Biochemist: Which surface does the binder cover on this target, an HTH hxlR-type domain-containing protein from the Terrabacteria group?

The target sequence is MNGNLKEEKKVFAANGIKNTGFYYTKSLIQGKYKLPILYCLQLDGPTRCNELLRKMETATFRSLTKALKELEADGLIIRKDYGEIPPPRVEYSLSERSRSLEPVLDAFCLWGQEHREDAVPMD

The starting minibinder, 79 residues long, is MSEEEWEEALEAGKRIADKWADYIAKNGVEWSRDDLFNAAVNFHHDYYLGKDVTVREVLDLGRETSEYLVRQLEERARR

Predicted complex (target, then binder):
């Protein structure tokens, strides 16, 4: 644990939430589909395009493809084309940058596992 | 999507499927139905990138395209 959370409190107090490391991380993964995509790839490893789409079947295509492109542009996922030999093969996978993000994904999962059965009423 | 958009996409899928079938038959490439389905879905995924269609529609186009591709491969194998 090498972060400086004491400095984060000072940054927040002086400059507001948008200047915090927390906000940066949020900006990379926010939206309906970025975390679910990253999580599917963490659990299943390299995933074919049709399999990923099937897991997100209720999404609009525009929203899903926008999330995929933004994750790729931010260097969080890799779209790998295994060449031009028919039939073409395309897979998505986590990038090396996402390796450092995996503890964050794990923390999401662990907190959810511990608390999803708490008796807190939902709206 | 409209019937016109669907037919246009399916025709594009059939055109690429014909090219894939020609290559596969000529070079003796082994294939599975899952691989053909994945390739067809990926083609339509790229075709509709950023457009306002549903994931189900893209998967359905991929299914129909891959079924066409299978028929084309089986036809060429009988020659």
């Amino acid at each position: 644990m090498n972060g400086n959370l004491k400095e984060e409190k000072k940054v927040f107090a002086a400059n507001g939430i948008k200047n915090t490391g927390f906000y940066y991380t949020k900006s990379l993964i926010q939206g309906k589909y970025k975390l679910p995509i990253l999580y599917c790839l963490q659990l299943d490893g390299p995933t074919r395009c049709n399999e990923l789409l099937r897991k997100m079947e209720t999404a609009t295509f525009r929203s899903l493809t926008k999330a995929l492109k933004e994750l790729e542009a931010d260097g969080l996922i890799i779209r790998k084309d295994y060449g031009e030999i028919p039939p073409p093969r395309v897979e998505y996978s986590l990038s090396e940058r996402s390796r450092s993000l995996e503890p964050v994904l794990d923390a999401f999962c662990l907190w959810g596992q511990e608390h999803r059965e708490d008796a807190v009423p939902m709206d | 999507m409209s019937e016109e958009e669907w037919e246009e996409a399916l025709e594009a899928g059939k055109r690429i499927a014909d090219k894939w079938a020609d290559y596969i038959a000529k070079n003796g490439v082994e294939w599975s139905r899952d691989d053909l389905f994945n390739a067809a879905v990926n083609f339509h995924h790229d075709y509709y990138l950023g457009k306002d269609v549903t994931v189900r529609e893209v998967l359905d186009l991929g299914r129909e395209t891959s079924e066409y591709l299978v028929r084309q491969l089986e036809e060429r194998a009988r020659r």

Structural biologist: It covers a helical patch around target F61, a proline-rich loop at P86 to P88, and nearby arginines. The binder's first helix meets the prolines, its second spans the site, and the following loop and third helix surround target F61. Every structure and outcome here is a computed prediction, with nothing measured in a lab.

Biochemist: What happens with binder edits N38→S, G50→E and V55→D?

Structural biologist: The variant ranks lower than the start and has no reliable placement. N38 and G50 originally hydrogen-bond to the target, while V55 nestles against target L53, A59 and F61. Burying a charge there is probably costly, though the edits aren't separated.

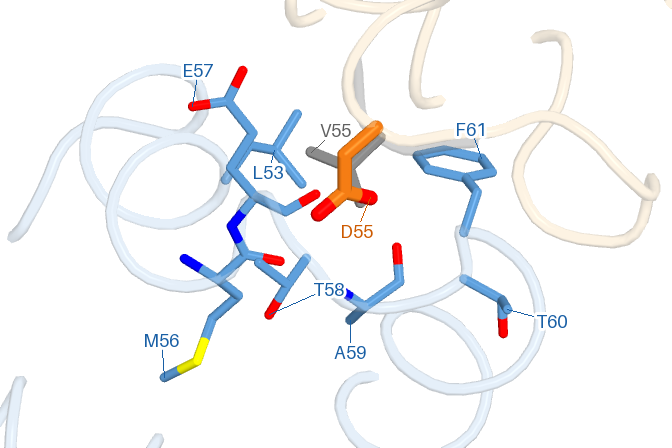
V55→D overlaid on the earlier pose near target L53, A59 and F61, with the old side chain gray, the new orange and target residues blue. The close-ups each come from a single predicted structure, whose polar contacts are dashed; only those that persist from model to model count as bonds in the text.

Biochemist: And N42→D with K51→E?

Structural biologist: This also ranks lower. In the start, N42 hydrogen-bonds to target R79 and touches V90, while K51 only grazes the target. The variant's pose is too uncertain to reveal a cause.

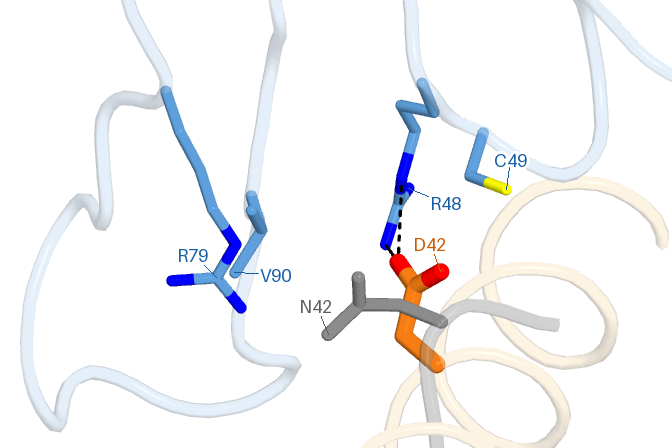
N42→D beside target R48, R79 and V90.

Biochemist: What about H45→Y?

Structural biologist: It ranks higher and becomes the running best. Tyrosine keeps histidine's contacts with target C49, F61 and T65, gives up L53, and hydrogen-bonds to target Y92. Its longer reach may seat the binder better: binder D52 gains a salt bridge to target R62, and binder V55 a backbone hydrogen bond to target A59.

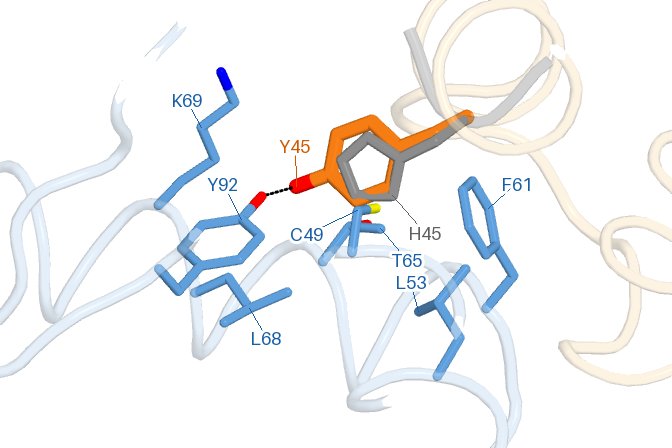
H45→Y among target C49, F61, T65 and Y92.

Biochemist: How does G50→Q fare on that background?

Structural biologist: It ranks lower. Glycine's backbone hydrogen bond to target R62 disappears, and glutamine hardly reaches that residue. The binder's loop may need glycine's conformational freedom.

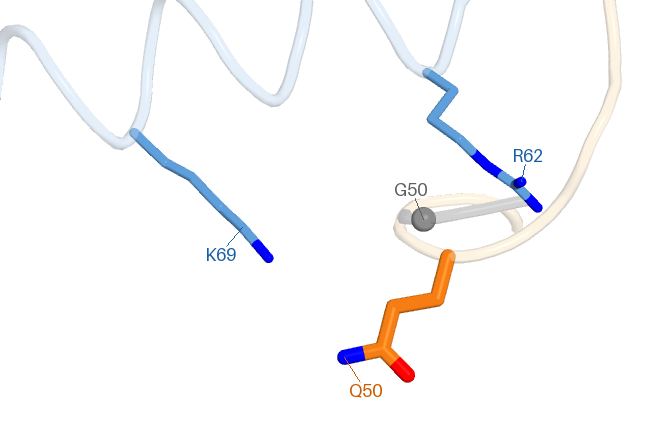
G50→Q near target R62 and K69.

Biochemist: Take W20→Y, D35→I and V58→G together.

Structural biologist: They rank far lower, with no dependable pose. The edits shrink a ring lying on target P86 and P88, remove a salt bridge to target R48, and delete a side chain touching target F61. Any of these could matter.

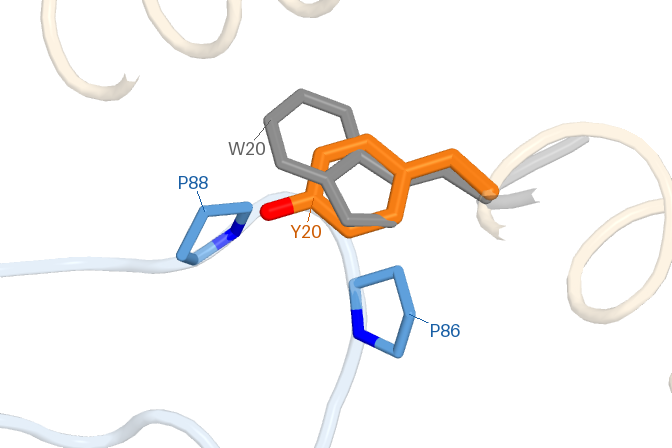
W20→Y beside target P86 and P88.

Biochemist: What about I24→L with N38→D?

Structural biologist: The rank is about the same, so neither is kept. Leucine loosens contact with target P86 and P87. Aspartate loses a hydrogen bond to the backbone of target C49 but adds one to N50. A loss and a gain may cancel.

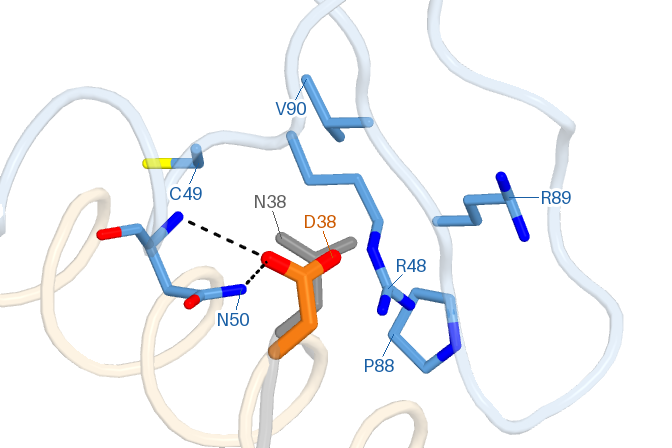
N38→D near target R48, C49 and N50.

Biochemist: And W20→F with Y45→I?

Structural biologist: That pair ranks far lower and cannot be placed with confidence. Phenylalanine offers the target's prolines less surface, and isoleucine lacks the ring that lies against target C49, F61 and T65. Lost packing at either site is plausible.

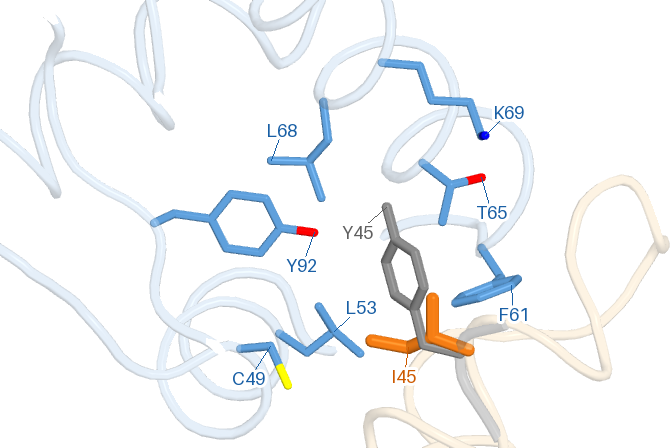
Y45→I among target C49, F61, T65 and Y92.

Biochemist: What do N38→D, T54→W and E57→D give?

Structural biologist: A variant that ranks higher, so all three join the running best. D38 adds a salt bridge to target R48 and a hydrogen bond to N50. W54 lies across target A59 and T60, where threonine made little contact, while D57 has no stable target partner. The gains seem to outweigh losses that include binder D46's salt bridge to target R79, but no edit earns sole credit.

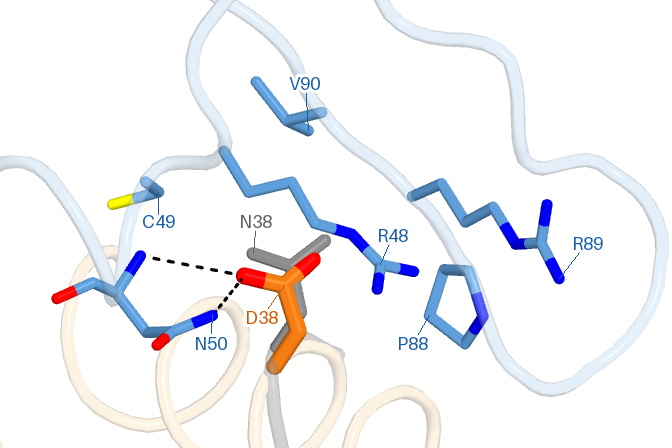
N38→D beside target R48, C49 and N50.

Biochemist: How about V58→A with L59→K?

Structural biologist: It ranks far lower, leaving the pose unresolved. V58 normally touches target F61, and L59 rests on target L53 and R54. Trimming that nonpolar cover while bringing a positive charge near an arginine probably suits the patch poorly.

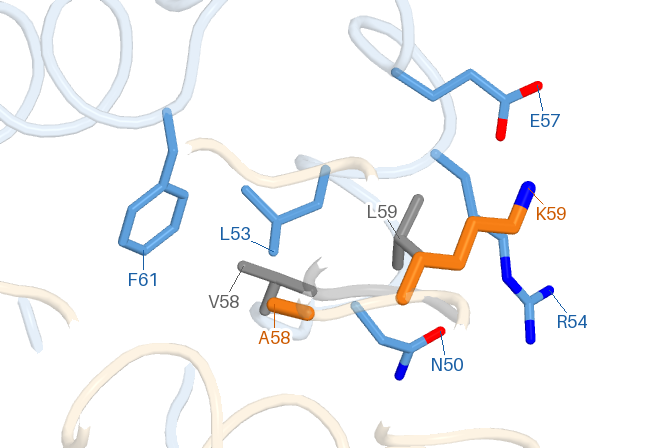
V58→A and L59→K overlaid on the earlier pose near target L53, R54 and F61.

Biochemist: And Y48→L with L69→F?

Structural biologist: This ranks far higher, and both are carried forward. Leucine touches target F61 as tyrosine did, and binder position 69 has no lasting target contact either way. Binder I24 regains target P87, while binder Y45 loses its hydrogen bond to target Y92. These contacts don't explain so large a gain.

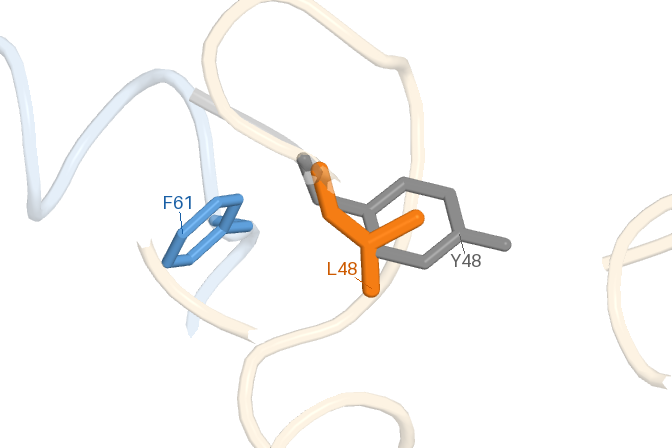
Y48→L beside target F61.

Biochemist: What follows from L49→R and R56→K?

Structural biologist: The variant ranks lower. Arginine abandons leucine's packing against target T65 and K69, perhaps repelled by that lysine. Binder K56 keeps the backbone hydrogen bond to target E57 but loses the packing there.

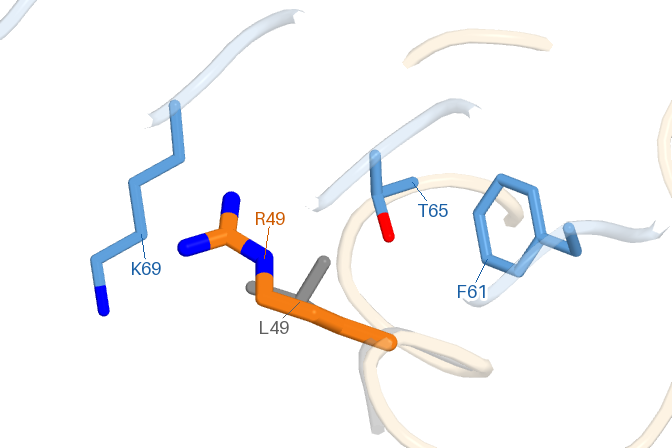
L49→R near target F61, T65 and K69.

Biochemist: What about K51→E alone?

Structural biologist: It ranks about level and isn't kept. Both residues merely brush target F61 and R62. Binder D52 loses its salt bridge to target R62, apparently at little cost.

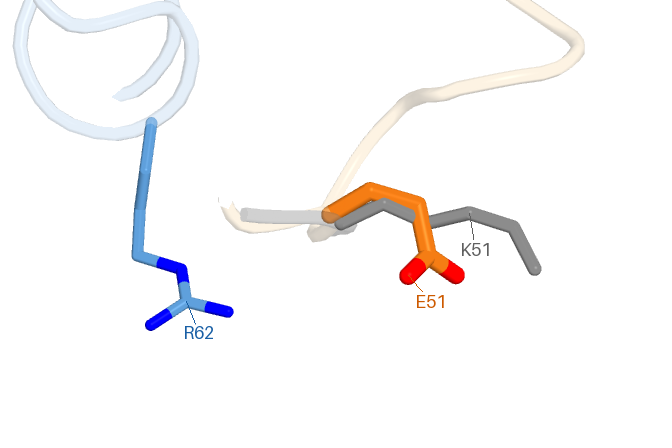
K51→E near target R62.

Biochemist: And N42→D with W54→S?

Structural biologist: Together they rank lower. Serine gives up tryptophan's packing on target T58, A59 and T60. D42 gains a salt bridge to target R48, and binder D46 regains target R79, but binder D35 loses target R48 and binder D38 loosens from target N50. The acids may be competing for one arginine.

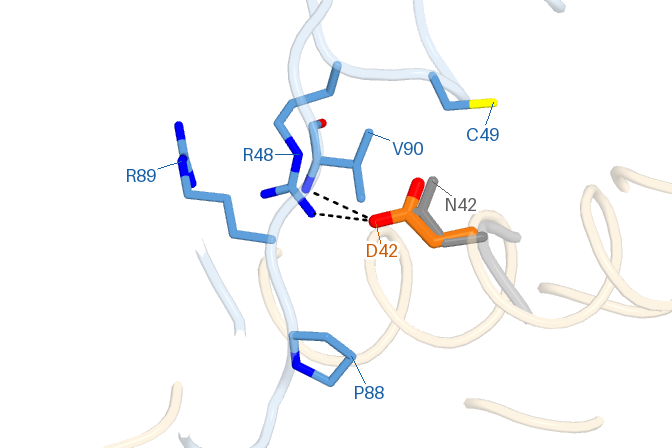
N42→D near target R48 and V90.

Biochemist: How does I24→V do?

Structural biologist: Its rank is essentially unchanged, and I24 stays. The shorter valine only skims target P86 and P87, suggesting that close packing from this position is dispensable.

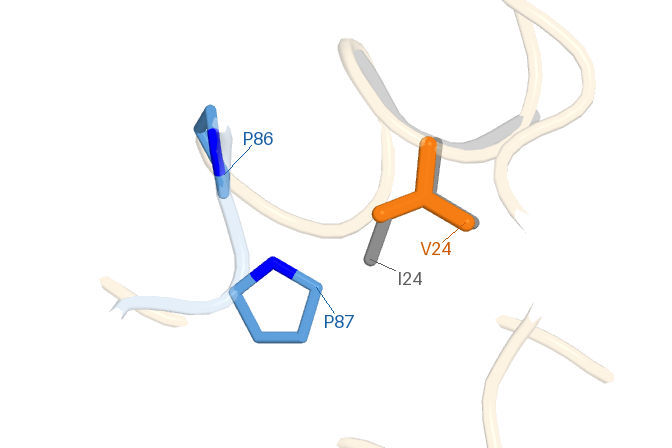
I24→V beside target P86 and P87.

Biochemist: And D52→N?

Structural biologist: Again it ranks about the same, so D52 remains. The neutral amide loses the salt bridge to target R62, further evidence that this pairing contributes little.

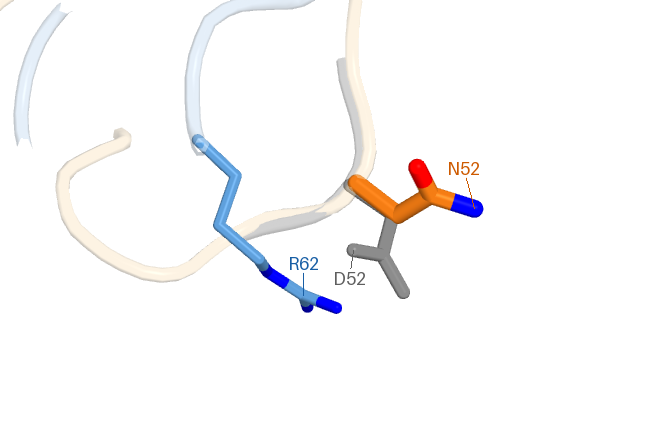
D52→N near target R62.

Biochemist: What about N42→Y with K51→R?

Structural biologist: It roughly ties with the running best, which stands. Tyrosine keeps target V90, adds C49 and hydrogen-bonds to R79, while binder position 51 remains peripheral. Extra contacts need not raise the rank.

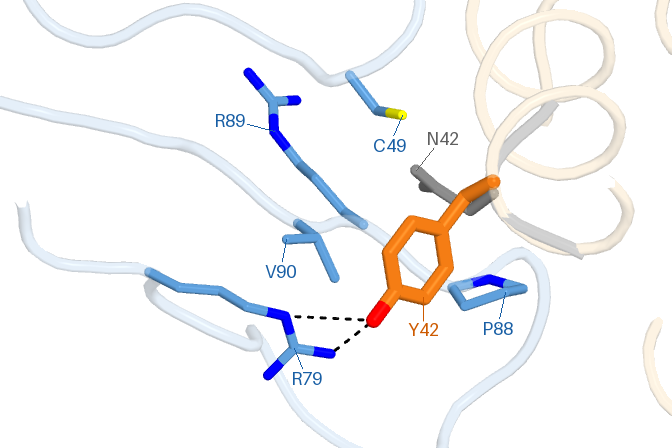
N42→Y among target C49, R79 and V90.

Biochemist: How does V53→F compare?

Structural biologist: It ranks lower. Both residues lie against target F61 and hydrogen-bond to its backbone, so the contacts leave this unexplained. The ring may crowd the binder's loop.

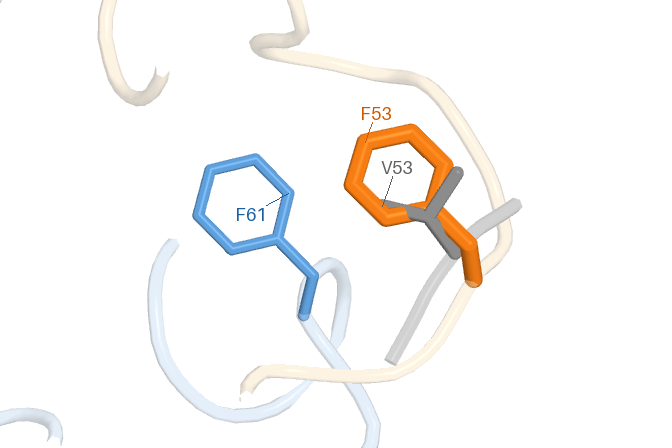
V53→F beside target F61.

Biochemist: And D35→L with L49→A?

Structural biologist: That variant ranks lower too. L35 trades the salt bridge with target R48 for packing on R89, and alanine no longer reaches target T65 and K69. Both variants replacing L49 lose that packing, which suggests it matters, though neither isolates it.

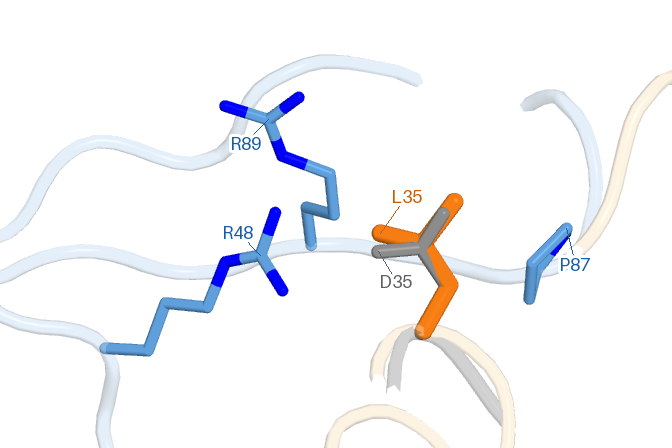
D35→L near target R48, P87 and R89.

Biochemist: Which design is best overall?

Structural biologist: The one carrying N38→D, H45→Y, Y48→L, T54→W, E57→D and L69→F. It ranks far higher than the start, with a confidently predicted interface.

Its sequence is MSEEEWEEALEAGKRIADKWADYIAKNGVEWSRDDLFDAAVNFHYDYLLGKDVWVRDVLDLGRETSEYFVRQLEERARR

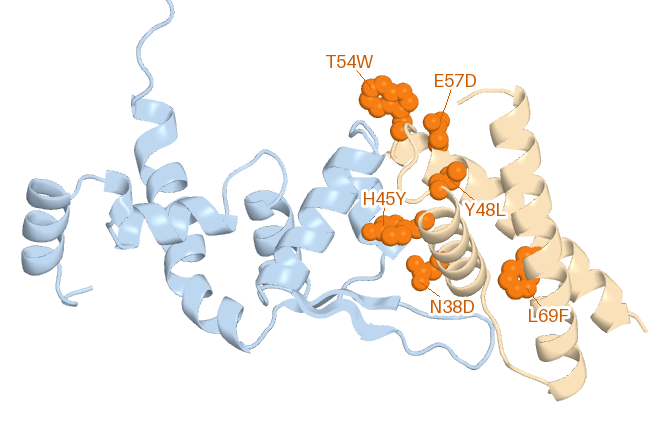
The final complex, with the target pale blue, the binder pale orange and side chains that differ from the start as orange spheres.

Biochemist: So what does this target want from a binder?

Structural biologist: The predictions favor nonpolar cover on and around target F61, supplied by binder Y45, L48, V53, V55, V58 and L59. Tyrosine at 45 is the only gain isolated by a single edit; the largest comes from L48 and F69 together. In the binder's loop, they favor leucine at 49 against target T65 and K69, glycine at 50, and a broad ring at 54. Elsewhere, the best design lays W20 on the target's prolines and pairs acids at 35 and 38 with target R48.

They disfavor glutamine at binder position 50 and phenylalanine at 53. On the weaker evidence of combined edits, they also argue against charges at 49, 55 or 59, aspartate at 42, and smaller side chains at 20, 45, 49, 54 or 58. Positions 24, 51 and 52 appear more forgiving.